Mutations in a nanobody designed against Hymenobacter TonB

The target was the energy transducer TonB from Hymenobacter, possibly a single domain of it. The site lay on a set of β-strands and neighbouring loops, and the nanobody met it mainly through CDR2 and CDR3. All structures and effects on binding were computed rather than measured, and may be mistaken.

Target sequence: MPVLQGGIVALRCLLYQNNQLGQPESGYPTGIVFVGFIIDTTGLVRDARILRGLHPALNTEALRLANLLNGRFMPARNNNRPVAVSFTLPVHFPALAPAGRKQQKRCASSFTANTR

Starting nanobody: QVQLVESGGGPVEAGGSLRLSCAASGRTFDDYAIAWFRQAPGKEREFLSVLRWRFGPTSIADSVKGRFTMSRDPAKITVYLQMNGLKPEDTAVYYCAAIEPPFGFVSLSPSGYSDWGQGTQVTVSS

This is the structural model for those sequences.
Amino acid sequence: MPVLQGGIVALRCLLYQNNQLGQPESGYPTGIVFVGFIIDTTGLVRDARILRGLHPALNTEALRLANLLNGRFMPARNNNRPVAVSFTLPVHFPALAPAGRKQQKRCASSFTANTR
Amino acid sequence: QVQLVESGGGPVEAGGSLRLSCAASGRTFDDYAIAWFRQAPGKEREFLSVLRWRFGPTSIADSVKGRFTMSRDPAKITVYLQMNGLKPEDTAVYYCAAIEPPFGFVSLSPSGYSDWGQGTQVTVSS
Repeated sequence: MPVLQGGIVALRCLLYQNNQLGQPESGYPTGIVFVGFIIDTTGLVRDARILRGLHPALNTEALRLANLLNGRFMPARNNNRPVAVSFTLPVHFPALAPAGRKQQKRCASSFTANTR
Repeated sequence: QVQLVESGGGPVEAGGSLRLSCAASGRTFDDYAIAWFRQAPGKEREFLSVLRWRFGPTSIADSVKGRFTMSRDPAKITVYLQMNGLKPEDTAVYYCAAIEPPFGFVSLSPSGYSDWGQGTQVTVSS
């Protein structure tokens, strides 16, 4: 299993803090865009693509968010050998805030996109 | 447990096409992953393509990208591998495999799959 630095909480924080279309806007539908990508044997995000889209602008934003995860995974291992995995990422519009004010504060202090 | 049966293999001329089928029966789940692998003589099983039942095809190996396409028919509980532009190096036994993936992660390694078909032979002549 791949390991994201900071686990599922860090993932939710990254998506919430970085979603540039995460607020309702006139003309954009609400819902979930599903992005598929590979976490390769070095932990890099590869081949991000829309599995189930919602709107072209939201799809583009979801792909950008998925690529921000690049460099944030340790690769999955089988018998101490790295293996590639496929992952399906749900991206919500509007963005889902992390539960509770304490978790939201932890997002602001504990996780920043390394290169974005 | 899921039972998987491959079919559609056989001899084919170089440049030709085949469509393989993998029929699933037994217990099925909406979040299944079904993959195609192949094993050429004397080689390890090679990942080709994977599909999440809920979403459709999710990944395909670079070695066959552009030539092979995976799809599904929900009514028949069947996945397909359309193989175009076949080459002699595509000669192998083709397997389908299935897993109910934990937490949405699907391995591209054979060891990540719990249920396997018996395979179907594809032989590409020059």

Residues are numbered sequentially along each chain, not by an antibody scheme. Every mutation was in the nanobody, and each mutant was compared with the parent, the best design up to that point.

Phe55→Tyr changed a CDR2 ring that rested on target Phe34, Leu51, Arg52 and Thr88. The modelled interaction became weaker. Tyrosine stayed against Phe34 and Thr88 but left Leu51 and Arg52, suggesting that its hydroxyl fitted poorly in this largely nonpolar spot.

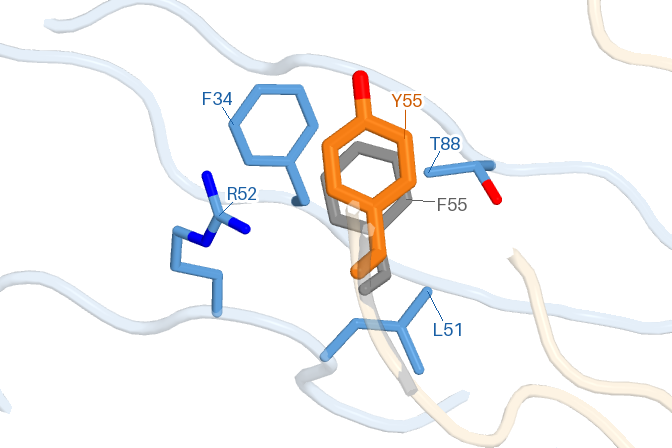
Phe55→Tyr beside target Phe34, Leu51, Arg52 and Thr88, with the old side chain gray, the new one orange and target residues blue. The close-ups each come from a single predicted structure, whose polar contacts are dashed; only those that persist from model to model count as bonds in the text.

Pro102→Phe replaced a CDR3 residue that had no lasting contact with the target. This strengthened the modelled interaction, and the mutant became the parent. The new ring reached target Met1, probably adding hydrophobic contact where proline had been too short.

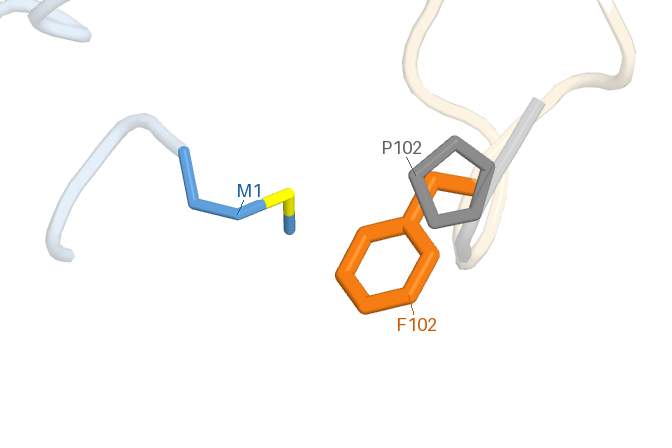
Pro102→Phe with target Met1.

Gly104→Ala added a methyl group where the CDR3 backbone hydrogen-bonded to that of target Thr88. The modelled interaction was much weaker. Alanine kept the bond and lay against target Phe87 and Thr88, while nanobody Thr58 lost its backbone hydrogen bond to target Arg49. The binder may have shifted, but the local contacts did not explain so large a loss.

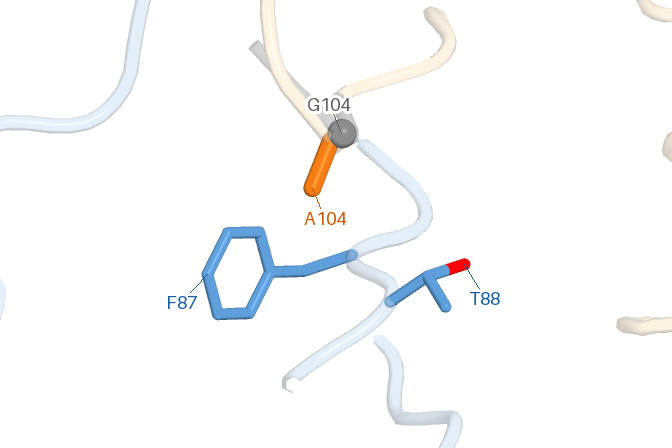
Gly104→Ala with target Phe87 and Thr88.

Phe105→Ser altered a CDR3 residue nestled among target Met1, Pro2, Ile39, Val85 and Phe87. A large weakening of the modelled interaction followed. Serine only grazed Pro2, Ser86 and Phe87, and the bond from nanobody Thr58 to target Arg49 again disappeared. A small polar side chain presumably left this hydrophobic pocket unfilled.

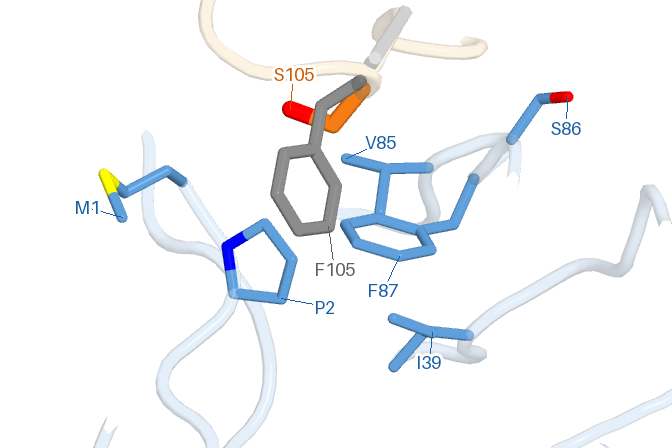
Phe105→Ser among target Met1, Pro2, Ile39, Val85, Ser86 and Phe87.

Ser59→Asn enlarged a CDR2 residue that lay against target Ile38 and hydrogen-bonded to target Ser86. The modelled interaction was essentially unchanged, and the parent was kept. Asparagine, also a hydrogen-bonding residue, reproduced both contacts.

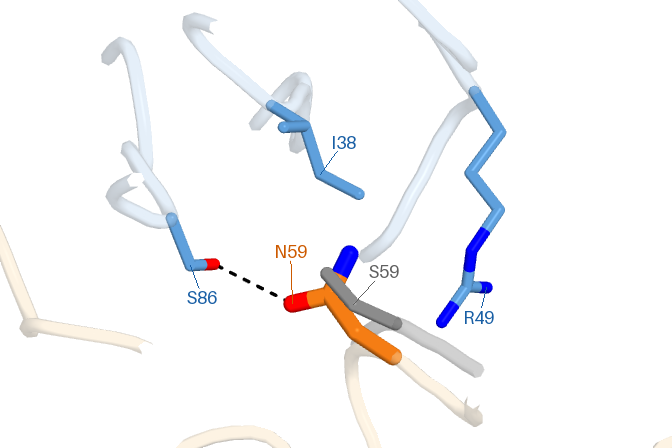
Ser59→Asn near target Ile38, Arg49 and Ser86.

Pro57→Leu replaced a CDR2 proline that only brushed target Leu51 in this parent. The modelled interaction weakened sharply, and the mutant could not be placed on the target with confidence. Because proline restricts the backbone, its value may have lain in shaping the loop.

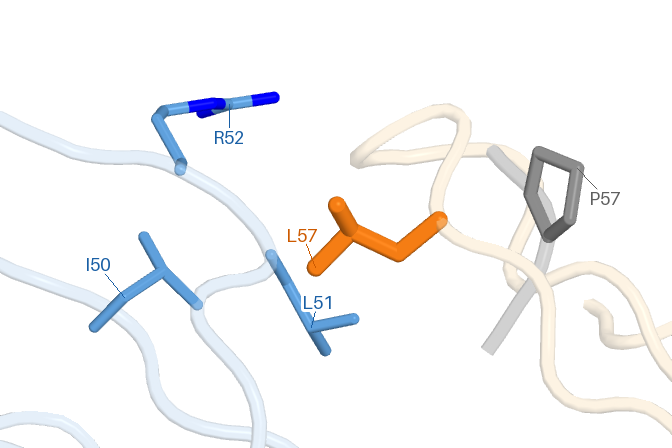
Pro57→Leu laid onto the parent's pose, with target Ile50, Leu51 and Arg52.

Arg52→Lys kept the positive charge of the nanobody's own Arg52, a CDR2 residue hydrogen-bonded to target Thr88. The result was a weaker modelled interaction. Lysine made only faint contact with Thr88, so the reach and shape of arginine's guanidinium group probably mattered more than charge alone.

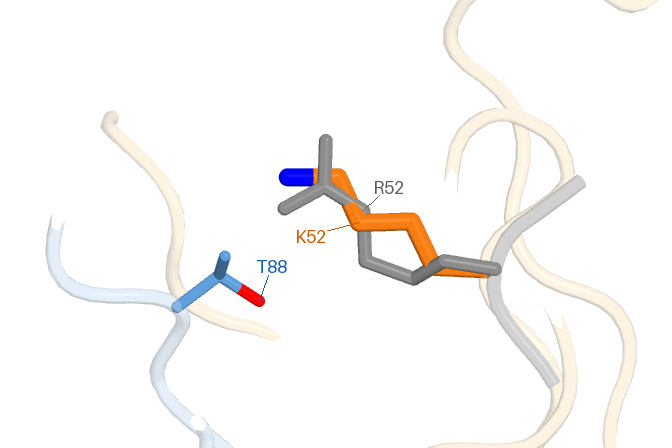
Nanobody Arg52→Lys with target Thr88.

Phe105→Leu/Ser107→Asn changed the CDR3 ring in the hydrophobic pocket together with a serine that lightly touched target Ala84 and Val85. The modelled interaction became far weaker. Leucine held on to target Pro2 and Phe87 but lost Met1, Ile39 and Val85, while asparagine merely skimmed target Asn78, Val83, Ala84 and Val85. Poorer filling of the pocket would agree with the result for serine at 105, although the two mutations were not separated.

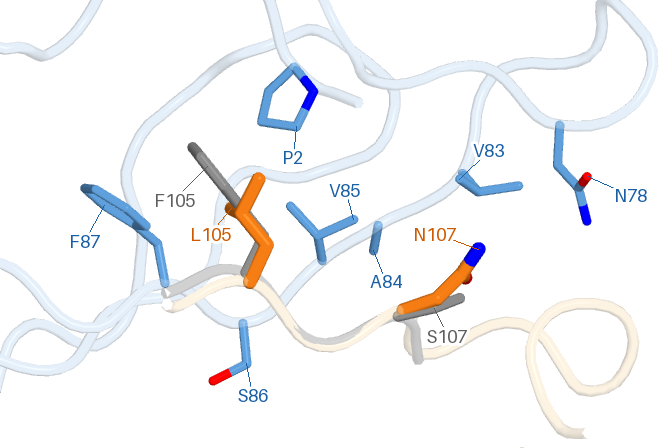
Phe105→Leu/Ser107→Asn with target Pro2, Asn78, Val83, Ala84, Val85, Ser86 and Phe87.

Arg54→Glu reversed the charge of a CDR2 residue that made a backbone hydrogen bond to target Arg52 and sat near its like charge. The modelled interaction held at about the same strength, so the parent stayed. Glutamate kept the backbone bond and formed a salt bridge with that arginine. The cost of shedding water from the charges may have offset their attraction.

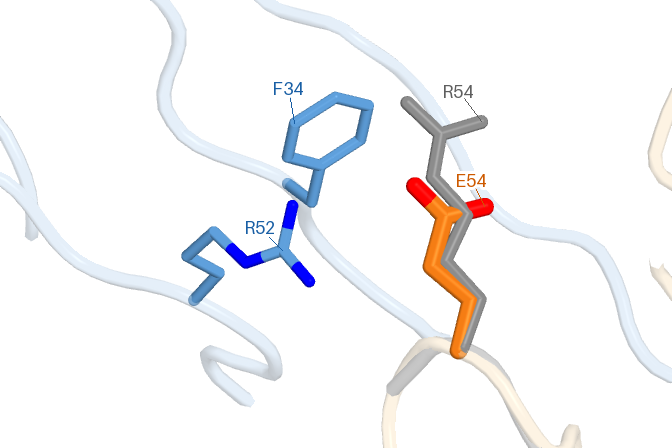
Arg54→Glu with target Phe34 and Arg52.

Ser59→Val put a nonpolar side chain in place of the serine contacting target Ile38 and Ser86. No appreciable change appeared in the modelled interaction. Valine still rested on Ile38 but could not hydrogen-bond to Ser86, which suggested that this bond contributed little.

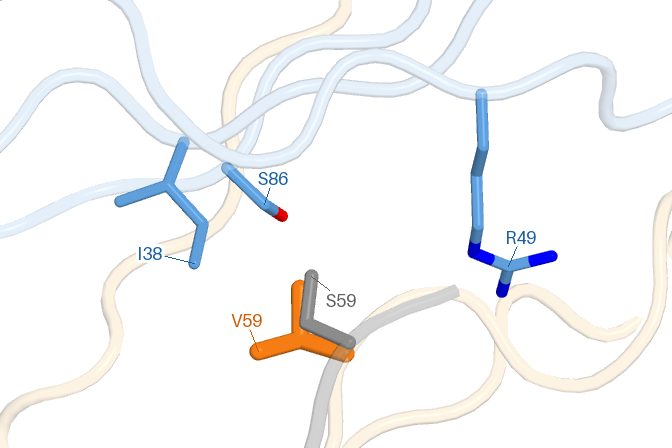
Ser59→Val near target Ile38, Arg49 and Ser86.

Ser59→Thr added a methyl group to the same serine, beside target Ile38 and Ser86. The modelled interaction again stayed level. Threonine preserved both the packing and the hydrogen bond, and the position appeared to accept modestly sized side chains whether polar or not.

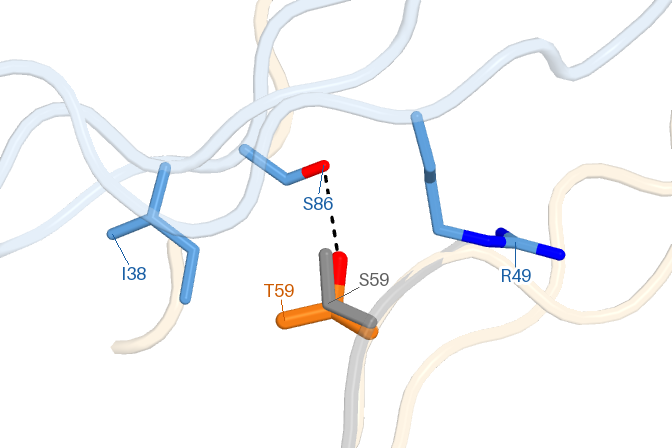
Ser59→Thr near target Ile38, Arg49 and Ser86.

Leu108→Gln changed a CDR3 residue that packed against target Ile38, Ala84 and Val85 and paired its backbone with Ala84. The modelled interaction was greatly weakened. Glutamine retained the contacts with Ala84 but lost Ile38 and Val85, and a new hydrogen bond from nanobody Ser109 to target Asn78 did not make up for this. The polar amide was probably a poor match for these aliphatic side chains.

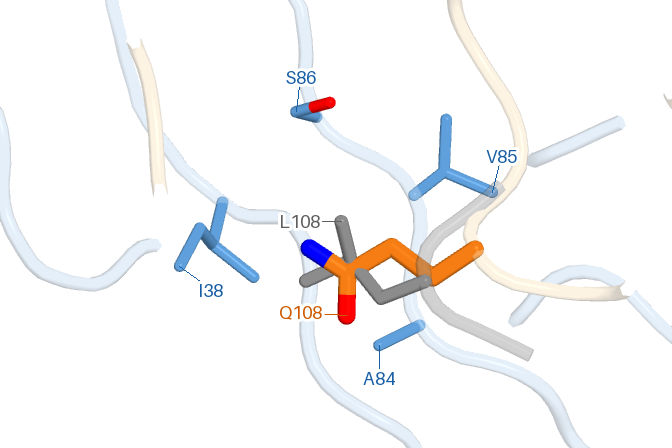
Leu108→Gln with target Ile38, Ala84, Val85 and Ser86.

Ser109→Asp placed a negative charge on a CDR3 residue lying against target Val83. The modelled interaction grew stronger, and this mutant, which also carried Phe102, became the parent. Aspartate kept the Val83 contact while adding a hydrogen bond to target Asn78 and a salt bridge to target Arg81. Its carboxylate appeared to complement this polar, positively charged loop.

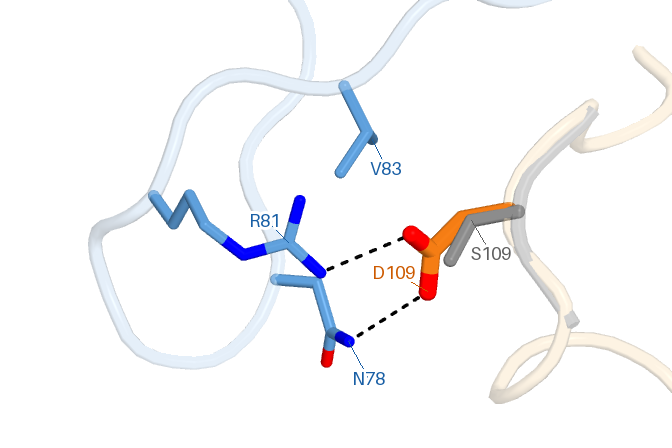
Ser109→Asp with target Asn78, Arg81 and Val83.

Phe105→Met/Leu108→Gly replaced the ring lying on target Met1, Pro2, Ile39 and Phe87 and the leucine covering target Ile38, Ala84 and Val85. The modelled interaction weakened severely, and no reliable binding pose emerged. Flexible methionine may have filled the pocket poorly and glycine offered no side chain to pack, but the share of each was unknown.

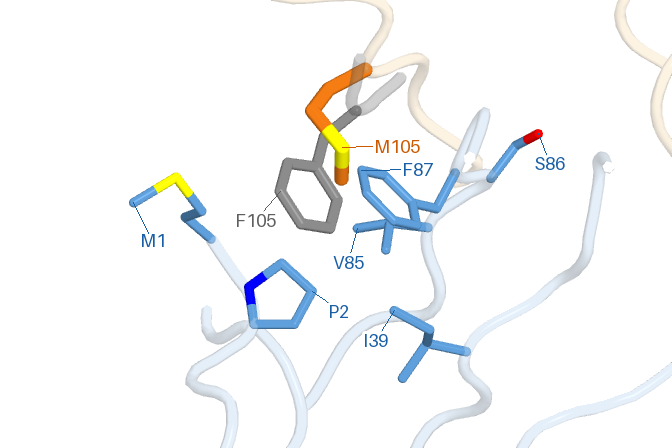
Phe105→Met, from the double mutant laid onto the parent's pose, with target Met1, Pro2, Ile39, Val85, Ser86 and Phe87.

Pro57→Leu was tested again in the current parent, where the proline made a backbone hydrogen bond to target Arg49. Once more the modelled interaction was much weaker. This time leucine settled on target Phe34, Leu51 and Arg52, where Phe55 had packed, and the surrounding bonds rearranged. Nanobody Phe55 and Ile60 gained backbone bonds to target Arg52 and Arg49, respectively, while nanobody Arg52 and Arg54 lost their hydrogen bonds to the target. Both tests were consistent with proline holding CDR2 in position.

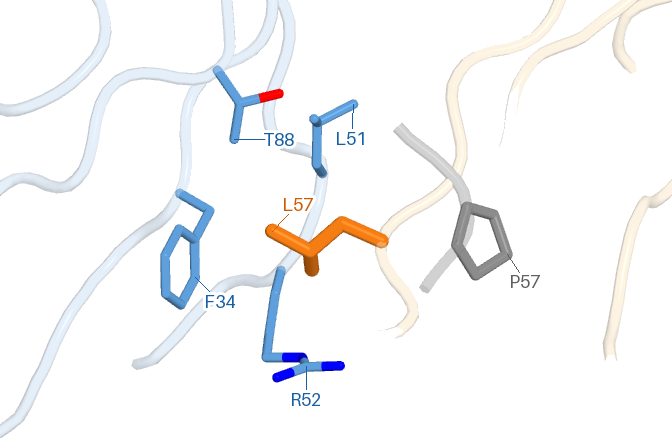
Pro57→Leu with the parent laid onto the mutant's pose, beside target Phe34, Leu51, Arg52 and Thr88.

Thr58→Leu/Gly104→Asn combined changes in both loops. The CDR2 threonine had rested on target Leu51 and made a backbone hydrogen bond to target Arg49, and the CDR3 glycine had paired with the backbone of target Thr88. The pair gave a stronger modelled interaction and was carried into the new parent. Leucine kept the threonine's contacts, perhaps with a better hydrophobic match to Leu51. Asparagine kept the backbone pairing, lay against Phe87 and Thr88, and added a side-chain hydrogen bond to the Thr88 backbone, which alanine could not have made. Elsewhere, nanobody Ser59 lost its bond to target Ser86, and target Asp47 lost both a repulsive neighbour, nanobody Asp62, and a salt bridge with nanobody Lys65. Neither mutation was tested alone, so neither could be credited individually.

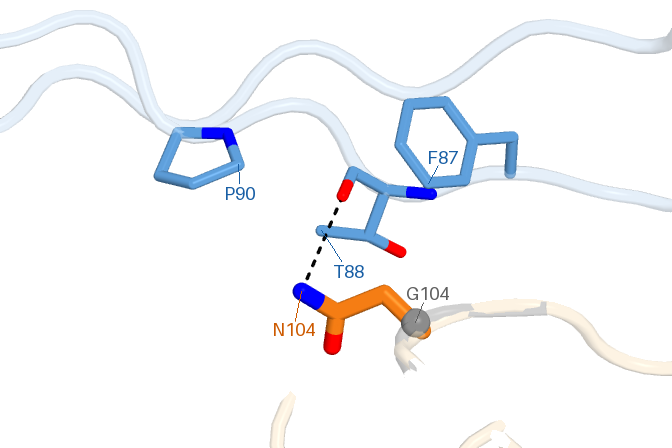
Gly104→Asn, from the double mutant, with target Phe87, Thr88 and Pro90.

Arg54→Ile removed the positive charge near target Arg52, to which this CDR2 residue also made a backbone hydrogen bond. The modelled interaction remained much as before, and the parent was retained. The backbone bond persisted, as it had with glutamate, suggesting that the side chain mattered little here.

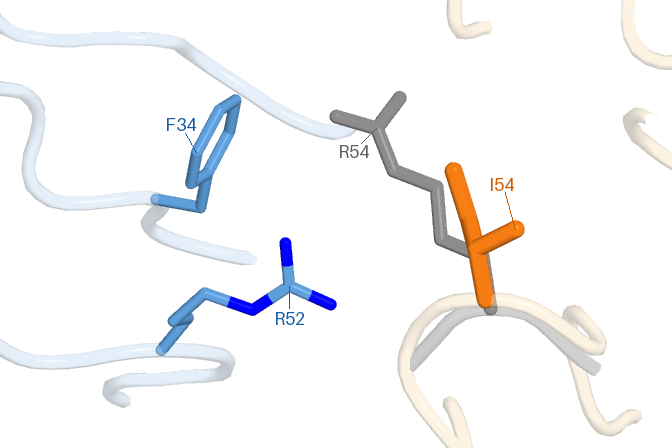
Arg54→Ile with target Phe34 and Arg52.

The best design carried Thr58→Leu/Pro102→Phe/Gly104→Asn/Ser109→Asp. Its interface was predicted with confidence, and its modelled interaction was much stronger than that of the starting nanobody.

Final nanobody: QVQLVESGGGPVEAGGSLRLSCAASGRTFDDYAIAWFRQAPGKEREFLSVLRWRFGPLSIADSVKGRFTMSRDPAKITVYLQMNGLKPEDTAVYYCAAIEPFFNFVSLDPSGYSDWGQGTQVTVSS

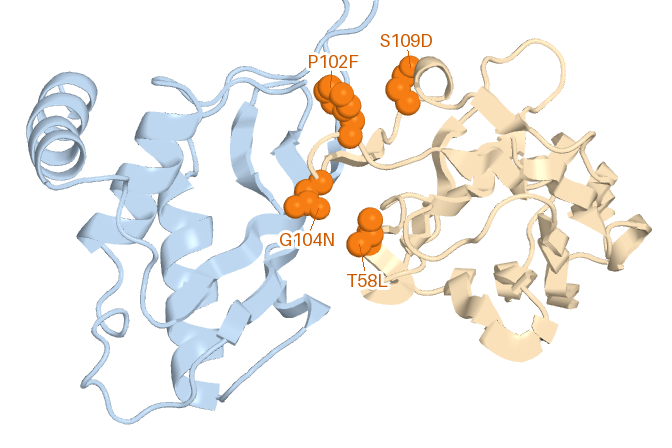
The final complex, with the target pale blue, the nanobody pale orange and the side chains that differ from the start as orange spheres.

Overall, the predictions favored a CDR3 whose backbone paired with target Ala84, Ser86 and Thr88 through nanobody positions 108, 106 and 104, supported by hydrophobic side chains. Phe105 filled the pocket around target Pro2, Ile39 and Phe87, Leu108 covered target Ile38 and Val85, and Phe102 reached target Met1. An acidic residue at 109 suited target Arg81. In CDR2, the predictions favored Phe55 on the patch around target Phe34 and Leu51, proline at 57, and arginine at 52 to reach target Thr88. Leu58 and Asn104 were favored as a pair, while positions 54 and 59 tolerated every substitution tried. The predictions argued against smaller or more polar residues at 105 and 108, tyrosine at 55, leucine at 57, lysine at 52 and alanine at 104.